# Substitutions in a minibinder against a Crp/Fnr-family regulator

A tyrosine on one of the target's helices lies among leucines and a methionine, with two aromatic side chains of the starting binder resting against it. The target is a Crp/Fnr-family transcriptional regulator from Gammaproteobacteria, and the binder is a 73-residue minibinder that meets it mainly through helices 1 and 3.

Target sequence: MQKNKAASNCVKCVLAKQCVPSGMPANKLFRFENIVQTNIPYKMGEALFQQHTETSFLYVVKTGSFKTKMISPHGTEHVHNFFLPGEVIGLDSVGLGMTLNSADALEASLACKIDYPSLRMLRKEFPTLSDFSVKLYSTALASMSRVQNIISLQSASSRLAAFLILYHSRISSSNLQSSSFQLPMTRQDIASHLGLAVETVSRSFSKLIDTGCINKDGRKIQILELKKLEQLANSSAR

Starting binder: SSWYALAKAYFVAGWRIADGLDAGDDVDEVLEEMRRLVFRQIDREPGYTPEAKRRAKREADRILEFVRRRANS

The predicted pose of the binder on its target:
């Protein structure tokens, strides 16, 4: 199989404008391509990495999606985050050299694997990579803060509404205007992520459907009344 | 709900460690700063029993010791 070699051309990548080397001169992109293994395939449920494993890699989601999860000192599992195309997995781990969570594919996916020590050396030569690194960390931290705000909402329907709005904004590239999107994770994953019982998530979906805010067909969500959904997400429970 | 606060603390710690090592900062000072950050957040975790807090702190110390050994090797 020779797919990796053909797909290592970051200039032609669908994510080129938003990916790690986007600020590098085009004639220098081969320097980045040399430190990346592109288009590594993962099957649904396949682990990208396990919690508490030595690591020196960052991963960019090329297609599909992943989740991260962590087992607490009490032995309970918590789904921390979902990762979409163009997003980077492992930012919390590479500074430590050890993974803090497990990452699993939610569906058939492709990821690009970046050698972090090599990226550190390359950043010394290309200031735009350092600027991009700050942007990546800052964006990830802001995203974590938004999730914290979601789980502070008292109403389960408000949490689910806010989650759907946030998720939709993440899958909409700056030029995509679709009100429809796929939720590749299970209701149990969503429940864990939002701190709700699975049955509560199910009832909350039913409420959003019954009030005309969304349509749901399997894993496909269509936002029918964005303003109404936003009002639920920003209700007096906050 | 507090899971995200602790996850954020570890995120900041990892970022500070990576940045500090690149800048040539004193490894022991950076690690101690990050230990205090993480321990403070563990102490704030609602719903952690005293035993869970002790386990979480031992885990944090194992991770930071791993970082120290790699930085010195």
């Amino acid at each position: 199989m020779q797919k990796n070699k053909a797909a290592s051309n970051c200039v032609k990548c669908v994510l080129a404008k938003q990916c790690v080397p986007s600020g590098m001169p085009a004639n220098k992109l081969f320097r980045f391509e040399n430190i990346v293994q592109t288009n590594i395939p993962y099957k649904m449920g396949e682990a990208l990495f396990q919690q508490h494993t030595e690591t020196s890699f960052l991963y960019v989601v090329k297609t599909g999606s992943f989740k991260t999860k962590m087992i607490s000192p009490h032995g309970t599992e918590h789904v921390h985050n979902f990762f979409l195309p163009g997003e980077v997995i492992g930012l919390d781990s590479v500074g430590l050299g050890m993974t803090l969570n497990s990452a699993d594919a939610l569906e058939a996916s492709l990821a690009c694997k970046i050698d972090y020590p090599s990226l550190r050396m390359l950043r010394k030569e290309f200031p735009t990579l350092s600027d991009f690194s700050v942007k990546l960390y800052s964006t990830a931290l802001a995203s974590m803060s938004r999730v914290q705000n979601i789980i502070s909402l008292q109403s389960a329907s408000s949490r689910l509404a806010a989650f759907l709005i946030l998720y939709h904004s993440r899958i909409s590239s700056s030029n995509l205007q679709s009100s429809s999107f796929q939720l590749p994770m299970t209701r149990q994953d969503i429940a864990s992520h939002l701190g709700l019982a699975v049955e509560t998530v199910s009832r909350s979906f039913s409420k959003l459907i019954d009030t005309g805010c969304i349509n749901k067909d399997g894993r496909k969500i269509q936002i029918l009344e964005l303003k109404k959904l936003e009002q639920l997400a920003n209700s007096s429970a906050r | 709900s507090s899971w995200y606060a602790l996850a954020k603390a570890y995120f900041v710690a990892g970022w500070r460690i990576a940045d500090g090592l690149d800048a040539g900062d004193d490894v022991d000072e950076v690690l101690e700063e990050m230990r205090r950050l993480v321990f403070r957040q563990i102490d704030r975790e609602p719903g952690y029993t005293p035993e869970a807090k002790r386990r979480a702190k031992r885990e944090a110390d194992r991770i930071l010791e791993f970082v120290r050994r790699r930085a010195n090797s």

That tyrosine is the target's Tyr137, and its partners are binder Phe11 and Trp15. All structures here are predicted, and each effect is computed at their interface rather than measured.

## Trp15Phe + Ala52Phe + Phe66Thr

What happens with a smaller ring on helix 1, and one ring added and another removed on helix 3?

Prediction: Computed binding drops sharply, so the starting design stays. Originally, binder Trp15 lies against target Tyr137, Ala52 against target His74, and Phe66 across target Glu54, Gly97 and Met98. The variant cannot be placed reliably on the target, and no single substitution can be blamed.

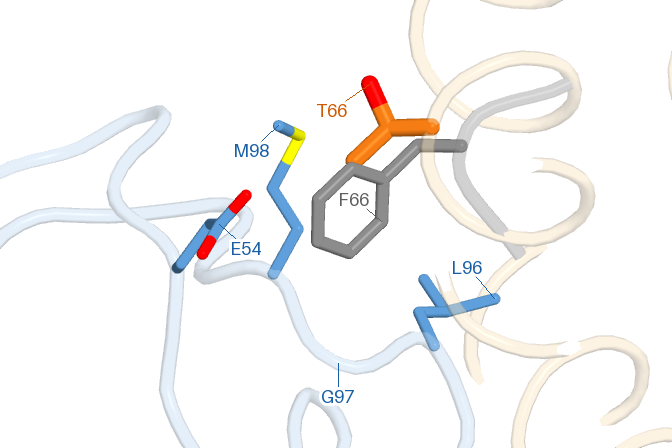
Phe66Thr, with the old side chain in gray, the new one in orange, and target Glu54, Leu96, Gly97 and Met98 in blue. In every panel, a dashed line is a polar contact in that particular model; the description keeps to bonds found in a majority of the models.

## Tyr10Phe + Ala18Val

How does helix 1 respond to losing a hydroxyl and gaining two methyl groups?

Prediction: The pair is predicted to weaken binding greatly and is dropped. Beforehand, binder Tyr10 contacts target Leu100, while Ala18 grazes target Gly95 and Tyr116. No trustworthy complex emerges afterward, so contacts cannot explain the loss.

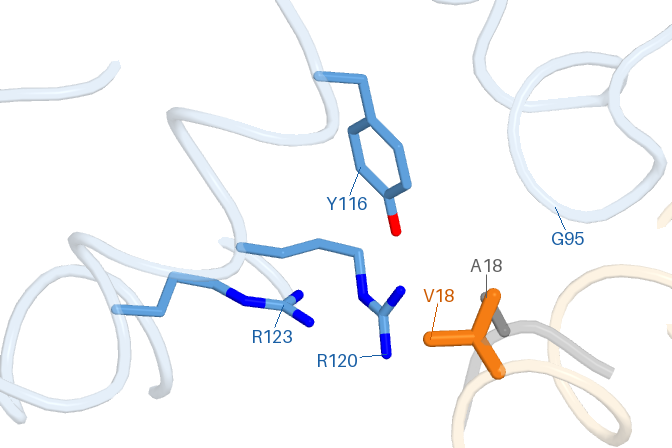
Ala18Val beside target Gly95, Tyr116, Arg120 and Arg123.

## Arg70Lys

Does it matter which positive side chain sits near the end of helix 3?

Prediction: Computed binding is essentially unchanged, and Arg70 stays. The arginine only brushes target Glu54 and Gly97, whereas lysine forms a salt bridge with Glu54. A new ion pair need not help, since both charges give up some water to form it.

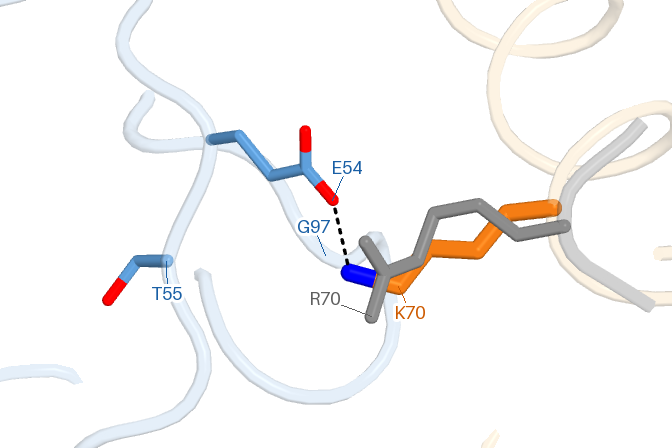
Arg70Lys with target Glu54, Thr55 and Gly97.

## Ala18Tyr

What does a large aromatic side chain do in place of this helix 1 alanine?

Prediction: It brings a large predicted loss and is not kept. Tyrosine presses against target Gly95, Tyr116 and Arg120, where alanine made little contact. Elsewhere, binder Asp22 loses its salt bridge to target Arg123, and binder Tyr4 its hydrogen bond to the backbone of target His193. The ring may displace helix 1, disturbing both ends.

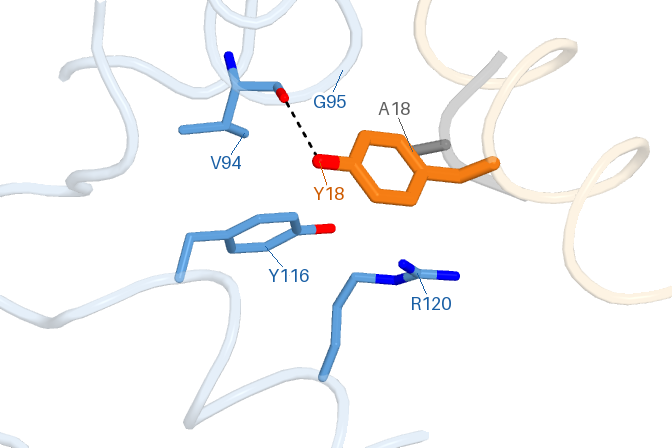
Ala18Tyr among target Val94, Gly95, Tyr116 and Arg120.

## Tyr4Arg + Val67Ala

What follows from a positive charge early in helix 1 and a smaller side chain on helix 3?

Prediction: Computed binding goes up, making this the best design so far. Like the tyrosine, binder Arg4 hydrogen-bonds to target His193 and the backbones of Val79, His80 and His193, a cluster that may suit arginine's several donors. It still rests on target Val147 and Ile151 but gives up the ring's other packing. Binder Ala67 retains valine's contact with target Leu96. Binder Trp15 also gains target Ser138, while binder Trp3 leaves target Ser72. Both substitutions carry forward, though this variant cannot divide the credit.

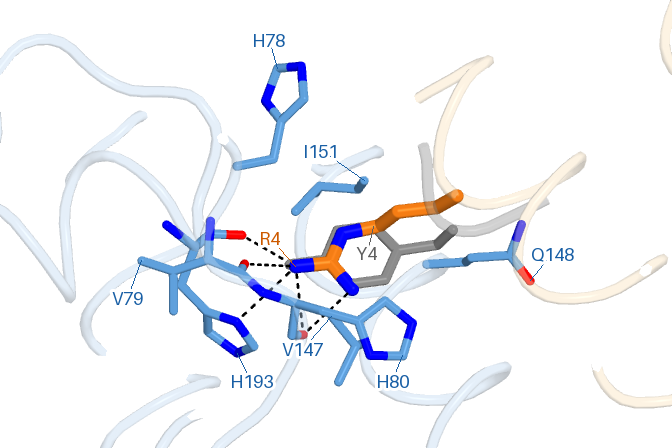
Tyr4Arg with target His78, Val79, His80, Val147, Ile151 and His193.

## Arg4Phe + Trp15Met + Phe66Arg

How does the binder fare with two nonpolar replacements on helix 1 and a charged one on helix 3?

Prediction: Binding is predicted to weaken severely, and all three are discarded. Phenylalanine cannot make arginine's side-chain hydrogen bonds, methionine lacks the broad face that covered target Tyr137 and Ser138, and arginine replaces the ring on target Gly97 and Met98. Any of these could matter, but the model finds no dependable arrangement to examine.

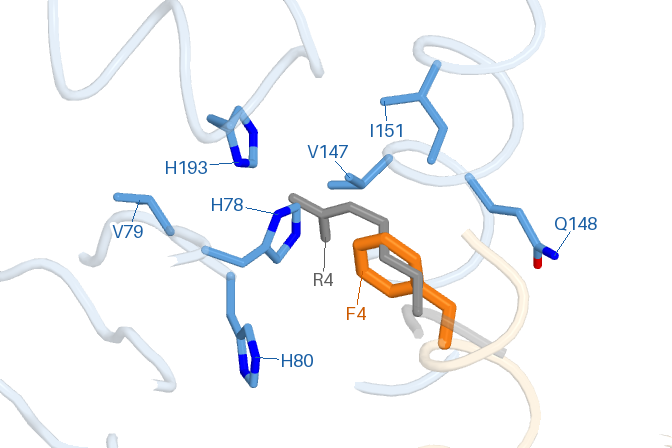
Arg4Phe near target His78, Val79, His80 and His193.

## Ala67Tyr

What is the effect of tyrosine at this helix 3 position?

Prediction: Computed binding falls steeply, and Ala67 remains. Its methyl group sits against target Leu96, whereas the tyrosine variant has no convincing bound structure. Since both valine and alanine fit here, the ring probably exceeds the available space.

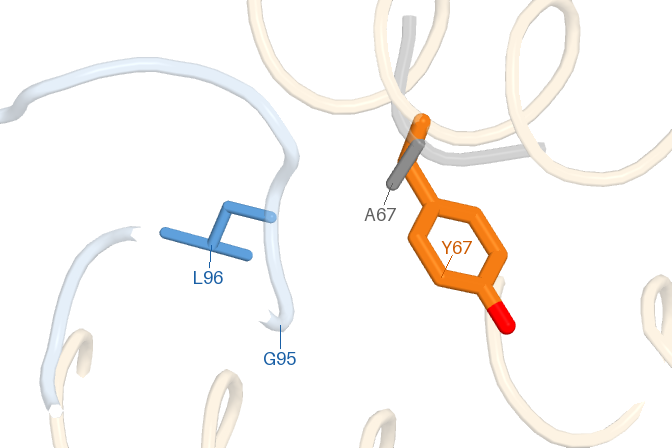
Ala67Tyr next to target Gly95 and Leu96.

## Phe11Ala + Phe66Glu

What if phenylalanines on helices 1 and 3 give way to a methyl group and a carboxylate?

Prediction: The predicted loss is large, so both rings stay. Binder Phe11 nestles among target Leu91, Asp92, Tyr137, Ala140, Leu141 and Met144, a mostly nonpolar patch that alanine could hardly fill. Binder Glu66 would bring negative charge near target Glu54. Both explanations are tentative, because the substitutions come together and the complex is too uncertain to interpret.

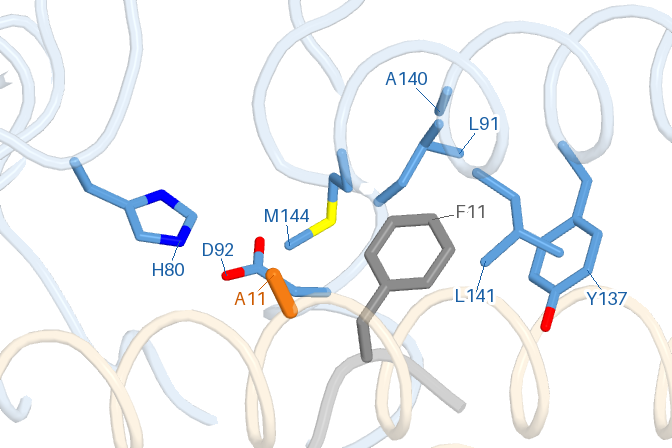
Phe11Ala amid target Leu91, Asp92, Tyr137, Ala140, Leu141 and Met144.

## Ala18Asp

How does a short acidic side chain behave at position 18 of helix 1?

Prediction: It is predicted to strengthen binding and joins the best design so far. Alanine only skims target Gly95, Tyr116 and Tyr137. Aspartate lies against Tyr116, hydrogen-bonds to it, and forms salt bridges with target Arg120 and Arg123. Given the earlier tyrosine result, this spot seems to reward a compact, complementary charge more than bulk.

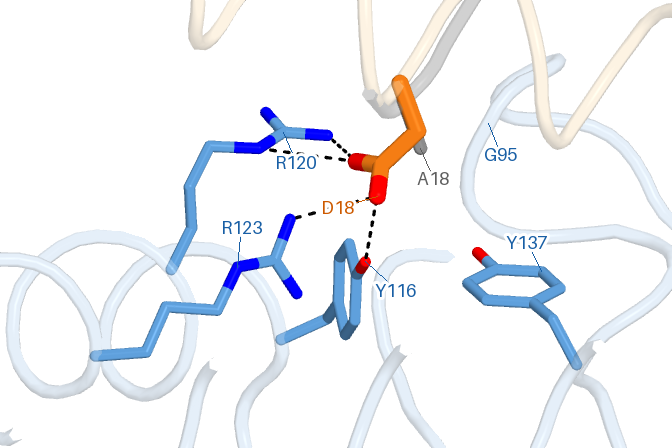
Ala18Asp with target Gly95, Tyr116, Arg120, Arg123 and Tyr137.

## Trp3Asp + Tyr10Met + Leu37Phe

What comes of removing two aromatic side chains from helix 1 and adding one to helix 2?

Prediction: There is a predicted gain, and all three carry forward. Binder Trp3 leaned on target Met70, His78 and His80; aspartate still touches the first two and hydrogen-bonds to both histidines. Binder Met10 meets target Leu96, a nonpolar match, where tyrosine met Leu100. Binder Val12 also picks up target Leu141. Position 37 makes no consistent target contact before or after. Which substitution matters most is unresolved here.

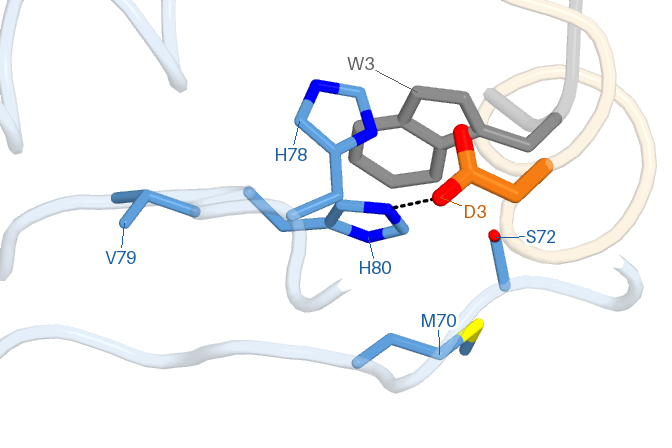
Trp3Asp beside target Met70, Ser72, His78, Val79 and His80.

## Lys8Met

What changes when this helix 1 lysine becomes an uncharged chain of similar length?

Prediction: Computed binding holds about level, and Lys8 is retained. Lysine lies along target Leu141 and Met144 and hydrogen-bonds to Ser145 and Gln148. Methionine contacts the last three without those bonds, and binder Arg4 also reaches target Gln148. The new packing may offset the lost polar interactions.

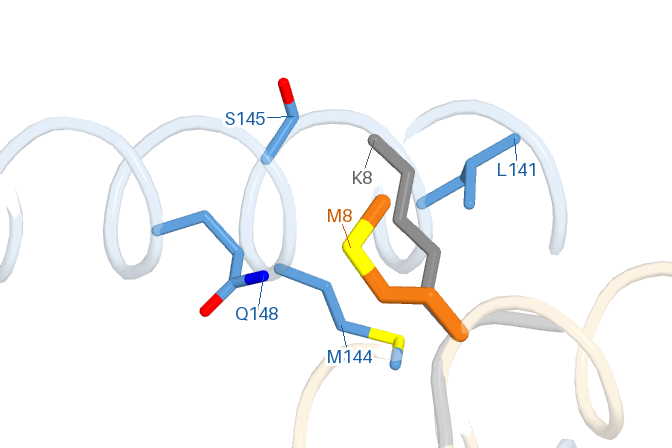
Lys8Met with target Leu141, Met144, Ser145 and Gln148.

## Arg4Tyr

What happens when the original tyrosine returns near the start of helix 1?

Prediction: Computed binding goes down, so Arg4 stays. Tyrosine adds packing against target Val147, Gln148 and Ile151, and binder Trp15 gains target Leu141. Yet of arginine's hydrogen bonds, only that to the target's His80 backbone survives, and binder Asp3 loses its bonds to target His78 and His80. In this background, the polar network appears to be worth more than extra packing.

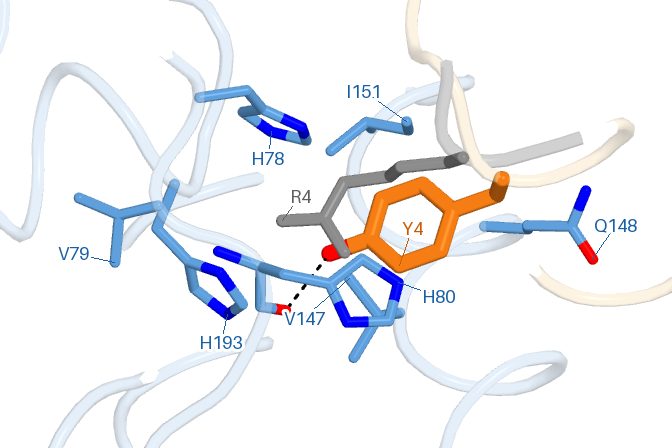
Arg4Tyr among target His78, Val79, His80, Val147, Gln148, Ile151 and His193.

## Ala7Arg + Phe11Gln + Phe66Tyr

How do more polar side chains across helices 1 and 3 affect the interface?

Prediction: They are predicted to weaken binding greatly, and none is adopted. Binder Ala7 lightly touches target His80 and Met144, so arginine might be crowded there. Glutamine would put an amide in the nonpolar surroundings of binder Phe11, while tyrosine adds a hydroxyl to the ring beside target Met98. With no reliable complex, these possibilities remain unseparated.

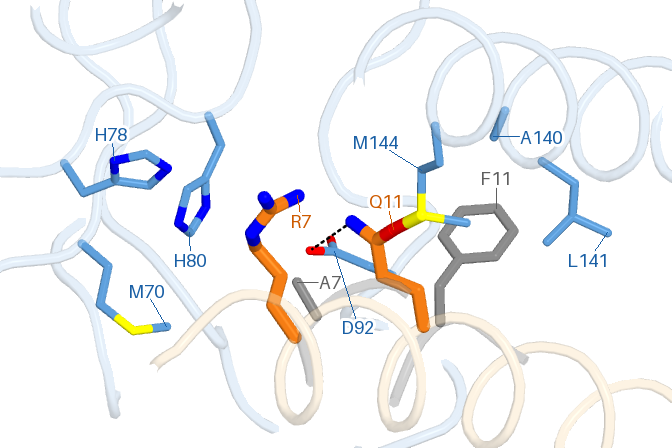
Phe11Gln and Ala7Arg with target Met70, His78, His80, Asp92, Ala140, Leu141 and Met144.

## Asp3Trp

What does restoring tryptophan alone at the start of helix 1 do?

Prediction: Computed binding scarcely moves, and Asp3 is kept. Tryptophan covers target Met70, His78 and His80, keeping a hydrogen bond only to His78. Binder Leu6, Arg55 and Ala56 gain contact with target Pro73, while binder Arg4 and Val12 lose packing against target His80 and Leu141, respectively. The tie suggests that the earlier gain owes more to Tyr10Met, Leu37Phe or both than to Trp3Asp.

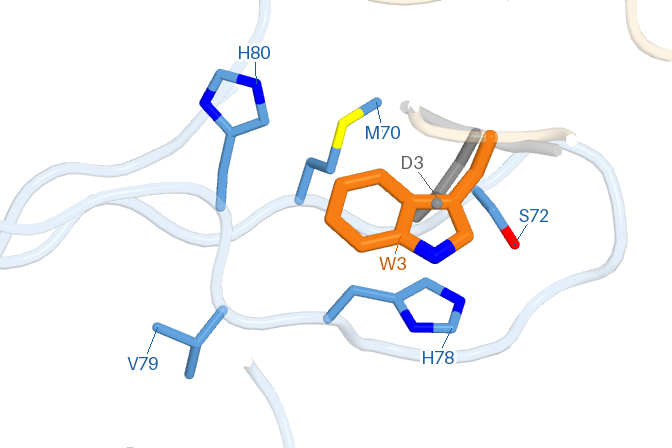
Asp3Trp near target Met70, Ser72, His78, Val79 and His80.

## Ala67Leu

How does a longer aliphatic side chain fare at this helix 3 position?

Prediction: A large predicted loss follows, and alanine stays. Leucine still touches target Leu96, but binder Arg70 loses its hydrogen bond to the target's Thr55 backbone and its contact with Gly97. Binder Asp18 also loses a hydrogen bond to target Tyr137. As with tyrosine, excess bulk probably shifts the binder.

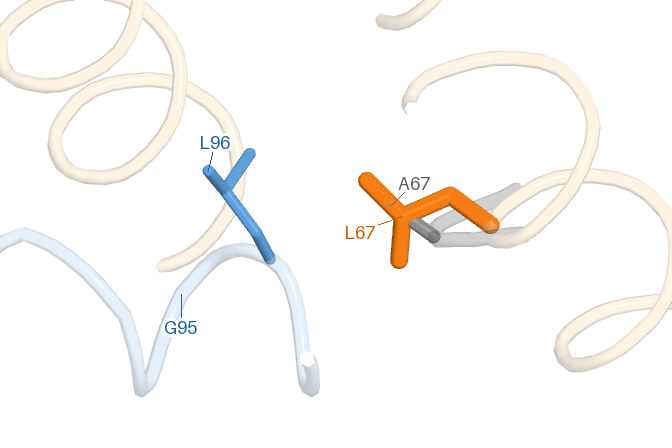
Ala67Leu beside target Gly95 and Leu96.

## The resulting design

The overall best design carries Trp3Asp + Tyr4Arg + Tyr10Met + Ala18Asp + Leu37Phe + Val67Ala. Its interface is modelled with confidence, and its predicted binding is far stronger than that of the start.

Final binder: SSDRALAKAMFVAGWRIDDGLDAGDDVDEVLEEMRRFVFRQIDREPGYTPEAKRRAKREADRILEFARRRANS

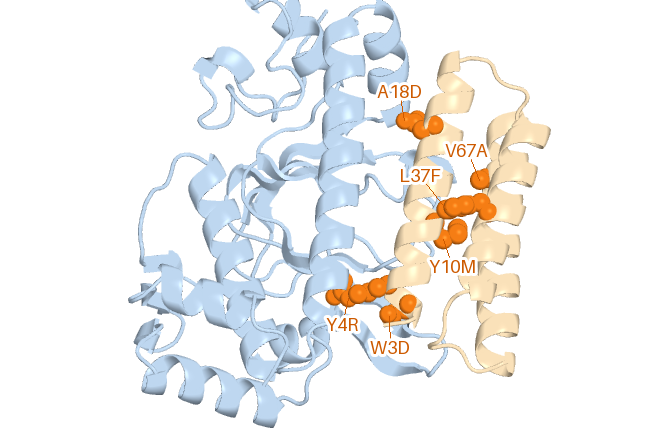
The whole final complex, with the target in pale blue, the binder in pale orange, and side chains that differ from the start as orange spheres.

## What this target wants from a binder

The predictions favor a helix 1 with a nonpolar middle and polar ends. In the middle, binder Phe11 and Trp15 cover the patch around target Tyr137, and binder Met10 meets target Leu96. At one end, binder Arg4 supplies hydrogen bonds to target Val79, His80 and His193. At the other, the short acids Asp18 and Asp22 pair with target Arg120 and Arg123. On helix 3, the predictions favor keeping Phe66 against target Gly97 and Met98, with a small residue at position 67 facing target Leu96.

Some binder positions allow a choice: aspartate or tryptophan at 3, lysine or methionine at 8, and arginine or lysine at 70 give similar computed binding.

The predictions argue against leucine or tyrosine at 67, tyrosine at 18, and trading the hydrogen bonds of Arg4 for ring packing. Replacing Phe11, Trp15 or Phe66 also looks risky, though that evidence comes only from combined substitutions. Added bulk appears especially costly where it disturbs polar contacts elsewhere in the interface.